# Minibinder mutations against ribosomal protein S18-alanine N-acetyltransferase

The target is ribosomal protein S18-alanine N-acetyltransferase.

Target sequence: MALNNVNLGYTREFTKRDLNQVMEIAESSFSEYYSNGLIMDLHKSWPQAFRVYVFGDRIIGFIVGSKVNSEEARVLLLAVDENYRGMGIGRLLLDEFLQLCLRENIISVRLEVRTDNDRAISFYKKLGFVITARMKAYYSDSSDAFTMWKVI

Starting binder sequence: MIINHYRYYLDPDDKNSVLVEIMKMYDEETGKYSAKLYFATRVKKLTESQKKRLEELKKKYGIK

Computed backbone of the complex, before any changes:
């Protein structure tokens, strides 16, 4: 039976032992290439912001971000295993990231999303993000991104 | 740590070329800047012009 109940899992900070599973989710979720070194450097830069959703021994989703300046942060990656989408996991991860931002006196958060990713755009809009710009040929396959932004 | 990301194609007139990302980092505790370069495209070999562009970017950002 598909896992319908978020209470069966929990979130915690990423650790190095999670790297391979996080990389597997990233590879299946994004067309961009992300190296292990990049992921570990993002973790080092702001460890509390790199969170995973765990069910049993499996990593089901993760979020990682960075600080742009003292008042602005950026969600760099947010992904949930495709077999577990629609269960509120992405929202839980993003909400925890936003709460961390509030605790650190960050007042706004931005992200980029492919202009053709209607599901992600709708997801972020429901969470109060608005499109503020379109960046031409932003991704490695020359596709465009929307910049989305939220005052928290 | 404050991180700013800059993205560059190694062939500026060819958006299907190799894409790189530079993370420019500022450590608020030490006051030190640093930078690292990452490929955003899987690459086996670079052309000579791509190698020249890569070295220019590394020099611009103080990357060895």

All structures and binding effects described here are computed predictions, not experimental results.

## L19V

L19V sharply reduces predicted binding relative to the starting design. Binder L19, on strand 2, rests against target S140, whereas the valine variant cannot be placed reliably on the target. The shorter, β-branched side chain may fit poorly here.

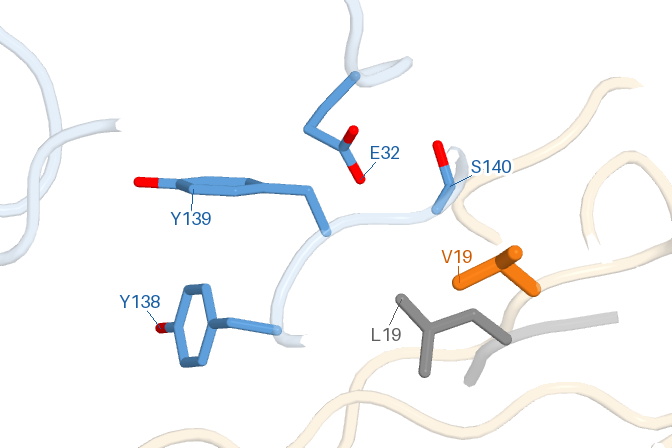
L19V near target E32, Y138, Y139 and S140, with the old side chain in gray, the new one in orange and target residues in blue. These views use one predicted model apiece and draw its polar contacts as dashes; some don't hold up in repeat predictions, and the text doesn't count them.

## M1I/A40N

With M1I/A40N, predicted binding is essentially unchanged. The binder's first residue still touches target S45 but loses their backbone hydrogen bond. In a binder loop, N40 forms hydrogen bonds to the backbone of target Y33, which alanine only grazes. Gain and loss may cancel, and neither mutation is kept.

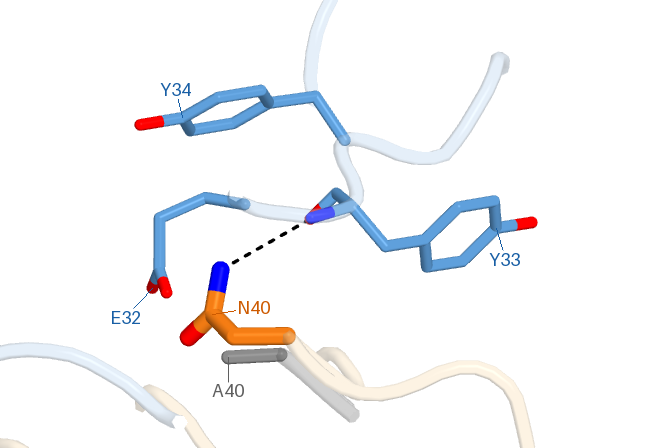
A40N beside target E32, Y33 and Y34.

## H5M

H5M improves predicted binding and gives the best design so far. On binder strand 1, histidine lies against target R74 and L76, while methionine only brushes these and target L38. The lighter contacts do not explain the gain, though a flexible, nonpolar side chain may suit the leucines better than a polar ring.

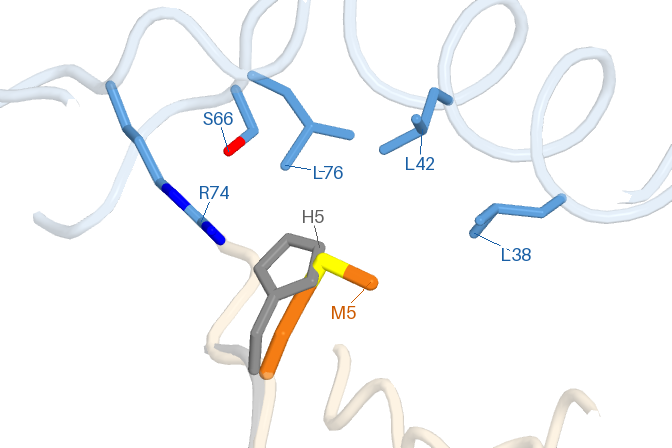
H5M among target L38, L42, S66, R74 and L76.

## M1I/Y38F

Adding M1I/Y38F greatly reduces predicted binding. Binder I1 touches target S45 as methionine does. On strand 3, F38 keeps contact with target L38 and adds G37, but lacks the hydroxyl that hydrogen-bonds to target D41. That loss is the likelier cause, since M1I is tolerated alongside A40N, but Y38F is not tested alone.

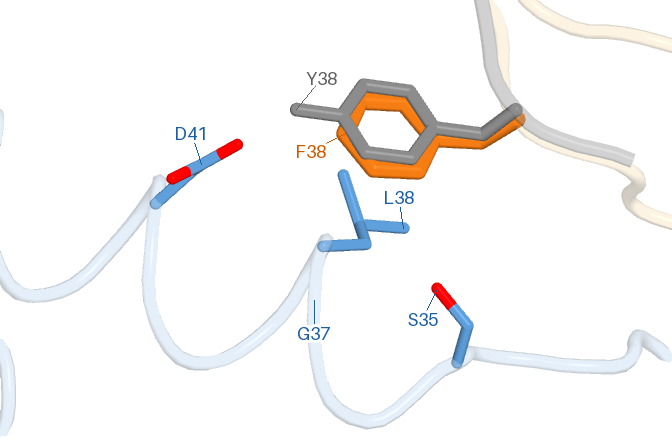
Y38F with target S35, G37, L38 and D41.

## I3V/R42K

For I3V/R42K, predicted binding is reduced. Binder K42 preserves the loop's salt bridge to target E27 and its contact with Y33. On strand 1, V3 loses isoleucine's packing against target S45 and S66 and its backbone hydrogen bond with K67, while binder M1 and I2 change partners. This suggests a displaced strand, although neither mutation is isolated.

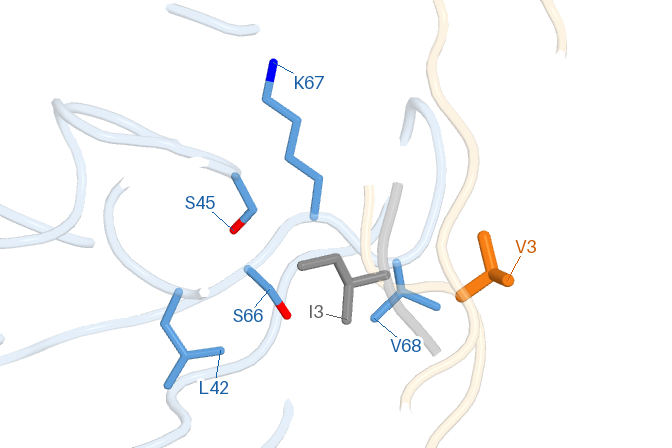
I3V near target L42, S45, S66, K67 and V68.

## R7I

R7I leaves predicted binding severely reduced. Binder R7, on strand 1, forms a salt bridge with target E32, lies against Y138 and hydrogen-bonds to its backbone. An isoleucine side chain can supply neither polar interaction, which may be why no dependable binding arrangement emerges.

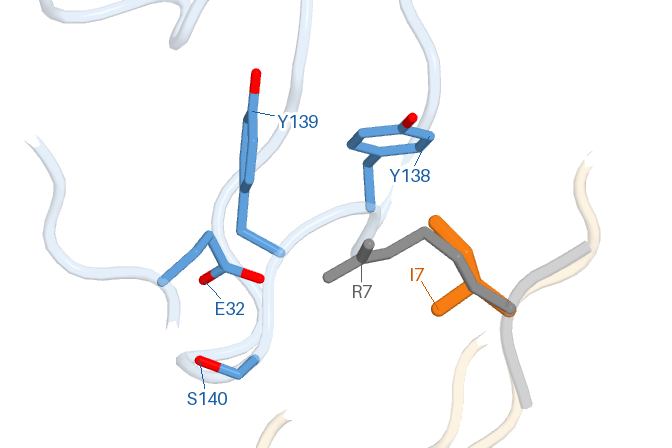
R7I, overlaid on the earlier design's pose, with target E32, Y138, Y139 and S140.

## R7S

With R7S, predicted binding is again greatly reduced, and the binder's placement is uncertain. Serine is polar but uncharged, and is probably too short to take over arginine's interactions with target E32 and Y138.

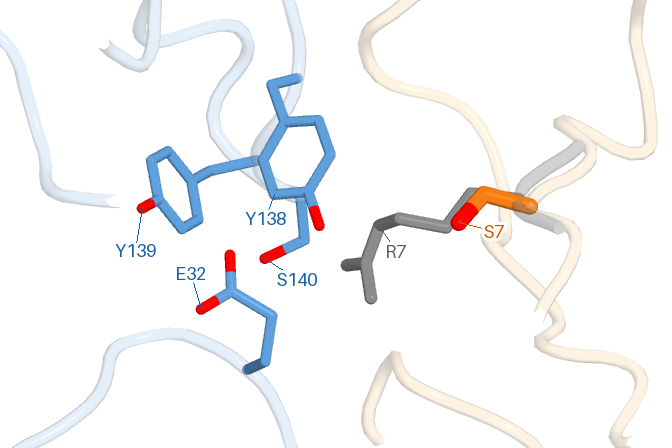
R7S beside target E32, Y138, Y139 and S140.

## S49K

S49K improves predicted binding and joins H5M in the best design so far. Neither serine nor lysine at this position on the binder's helix touches the target consistently. Binder M5 now settles against target L76, but the contacts offer no direct explanation for the gain.

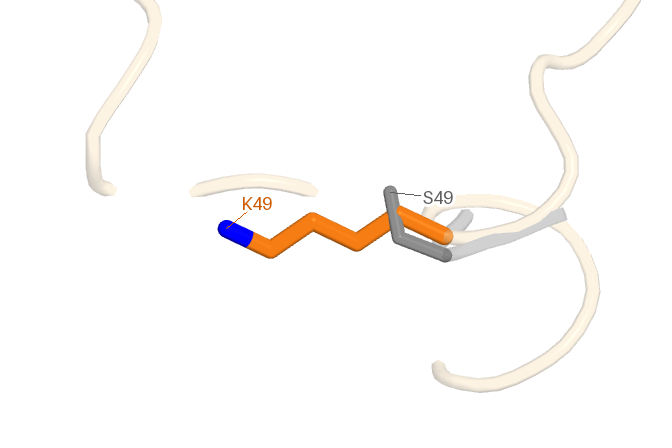
S49K, with no target residue close enough to be drawn.

## L19F

L19F strongly reduces predicted binding. The ring retains leucine's contact with target S140 and also reaches E32, while binder M23 gains contact with target D41. The extra bulk may crowd the site or shield the charge of target E32 from water.

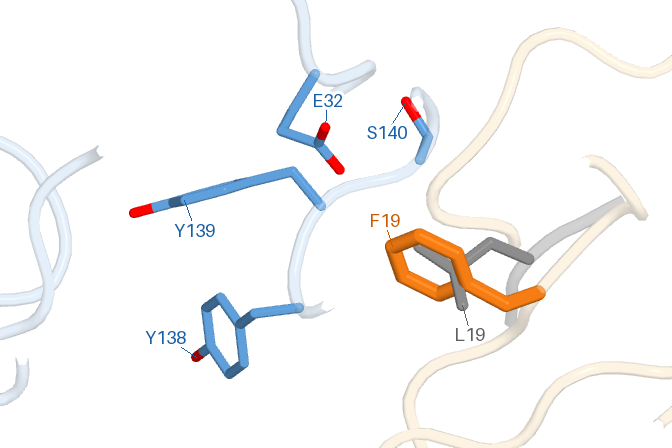
L19F with target E32, Y138, Y139 and S140.

## L19T/F39D

In the L19T/F39D variant, predicted binding is reduced. Binder T19 adds a hydrogen bond to target S140, and D39, on strand 3, contacts target Y33 more firmly than phenylalanine does. However, binder R7 loses both its hydrogen bond and its packing with target Y138. That may outweigh the gains, and either mutation could be responsible.

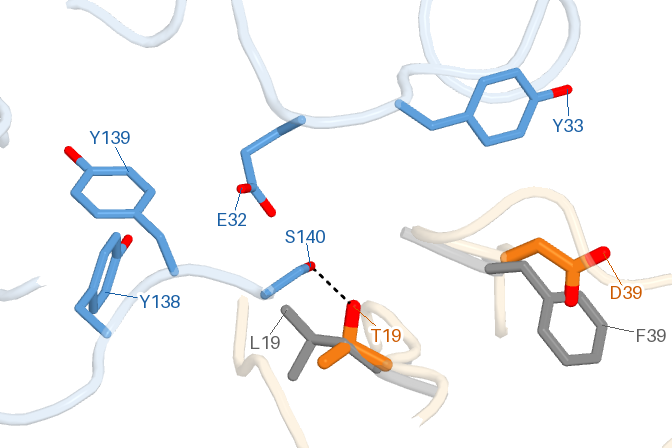
L19T/F39D near target E32, Y33, Y138, Y139 and S140.

## R7L

R7L reduces predicted binding by a wide margin. Leucine still lies against target Y138, but the hydrogen bond to that backbone and the salt bridge to target E32 disappear. Nonpolar contact alone appears insufficient here.

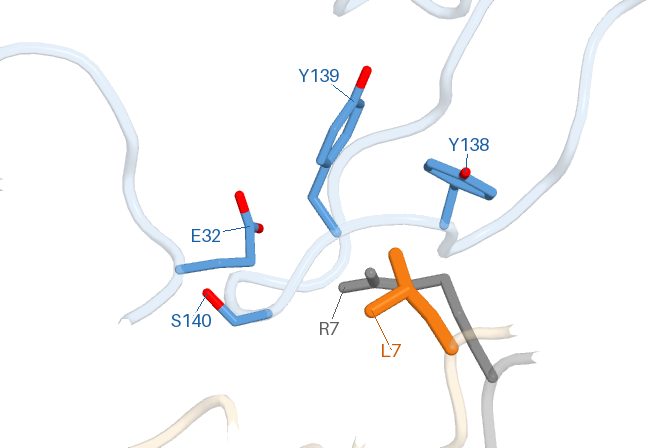
R7L alongside target E32, Y138, Y139 and S140.

## I3L

With I3L, predicted binding is sharply reduced. Leucine merely grazes target V68, giving up the contacts with S45 and S66, and the backbone hydrogen bond with target K67 passes to binder I2. Isoleucine is the same size, so its β-branched shape probably helps hold the strands in register.

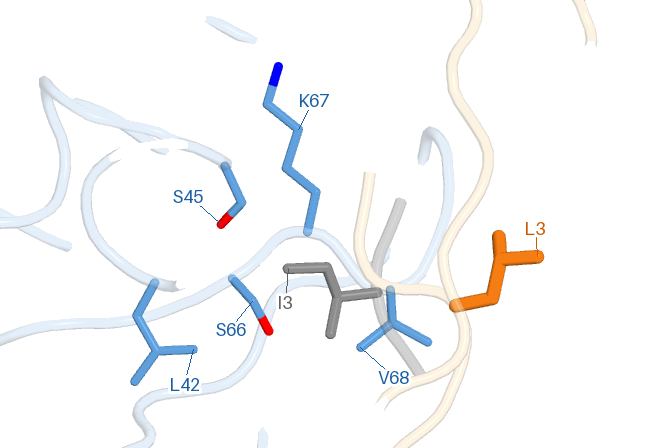
I3L among target L42, S45, S66, K67 and V68.

## L37V/A40L

L37V/A40L improves predicted binding, and both mutations enter the best design so far. Binder position 37, on strand 3, has no lasting target contact before or after. Where alanine makes only glancing contacts, L40 packs against target E32 and forms a backbone hydrogen bond with Y33. Binder R7 also gains a hydrogen bond to target Y34. A better anchored loop is plausible, but L37V may contribute too.

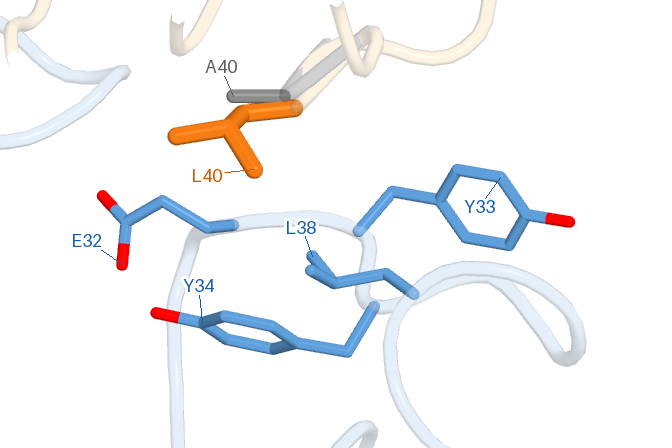
A40L with target E32, Y33, Y34 and L38.

## I3V/N4Q

I3V/N4Q leaves predicted binding about the same and is not kept. Here binder V3, β-branched like isoleucine, retains the contact with target S66 and the backbone bond with K67, so valine need not displace the strand. Binder Q4 loses asparagine's hydrogen bond to the backbone of target V68, apparently at little cost.

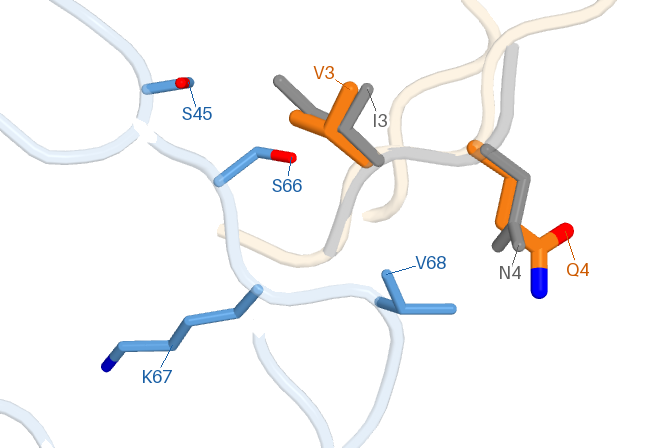
I3V/N4Q beside target S45, S66, K67 and V68.

## Y9D/T41S

After Y9D/T41S, predicted binding is effectively unchanged, and the pair is not carried forward. On strand 1, binder D9 gives up tyrosine's hydrogen bonds to the backbones of target A137 and Y139, while loop position 41 stays marginal. New contacts of binder L19 with target Y139 and binder L40 with target Y34 may compensate.

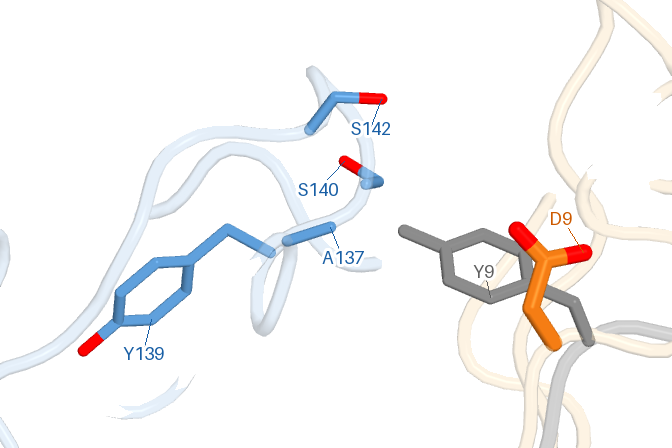
Y9D near target A137, Y139, S140 and S142.

## R7E

R7E reduces predicted binding. In the best design so far, binder R7 hydrogen-bonds to target Y34 and the Y138 backbone. Glutamate only skims target R74 and Y138, and binder N4 loses its bond to target V68. A carboxylate cannot donate arginine's hydrogen bonds and may be repelled by target E32.

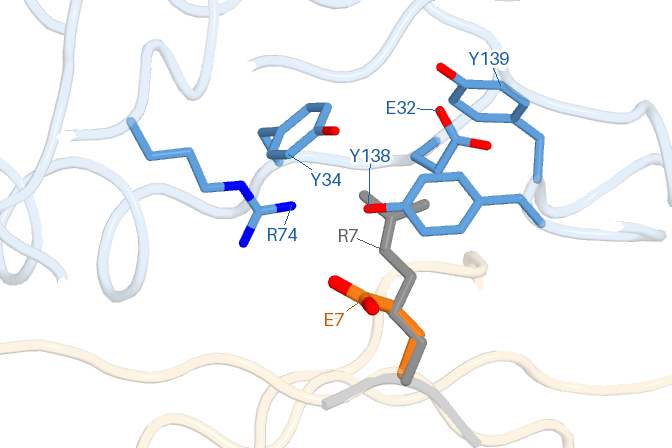
R7E with target E32, Y34, R74, Y138 and Y139.

## H5M/L37V/A40L/S49K

The best design overall carries H5M/L37V/A40L/S49K. Its predicted binding is greatly improved over the start, and its interface is modelled with confidence.

Final binder sequence: MIINMYRYYLDPDDKNSVLVEIMKMYDEETGKYSAKVYFLTRVKKLTEKQKKRLEELKKKYGIK

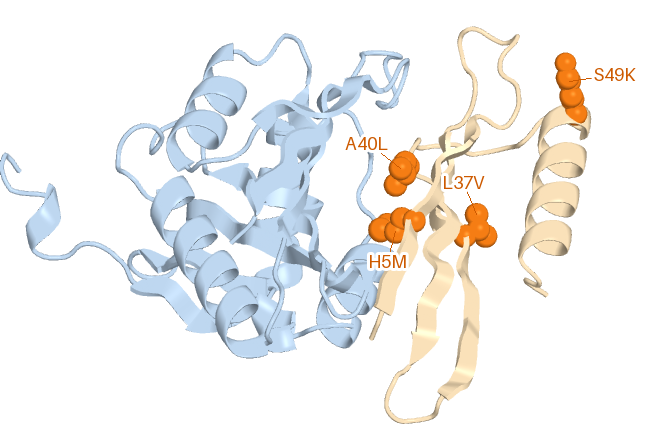
The final complex, with the target in pale blue, the binder in pale orange and the mutated side chains as orange spheres.

The predictions favor a binder whose first strand pairs with target K67 through a β-branched residue at position 3, most reliably isoleucine. They favor arginine at binder position 7, donating hydrogen bonds near target Y34 and Y138, and leucine at 19 against target S140. Binder Y38 and K36 offer target D41 a hydroxyl and a positive charge, and binder R42 pairs with target E27.

Methionine is preferred to histidine at binder position 5, beside target L76. Leucine at binder position 40, tested only with V37, is also favored, as is lysine at 49, away from the interface. Binder positions 4 and 9 appear more tolerant.

The predictions argue against leucine at binder position 3, against aliphatic, short or acidic residues at 7, and against valine or phenylalanine at 19. Removing the hydroxyl of binder Y38 is probably also best avoided.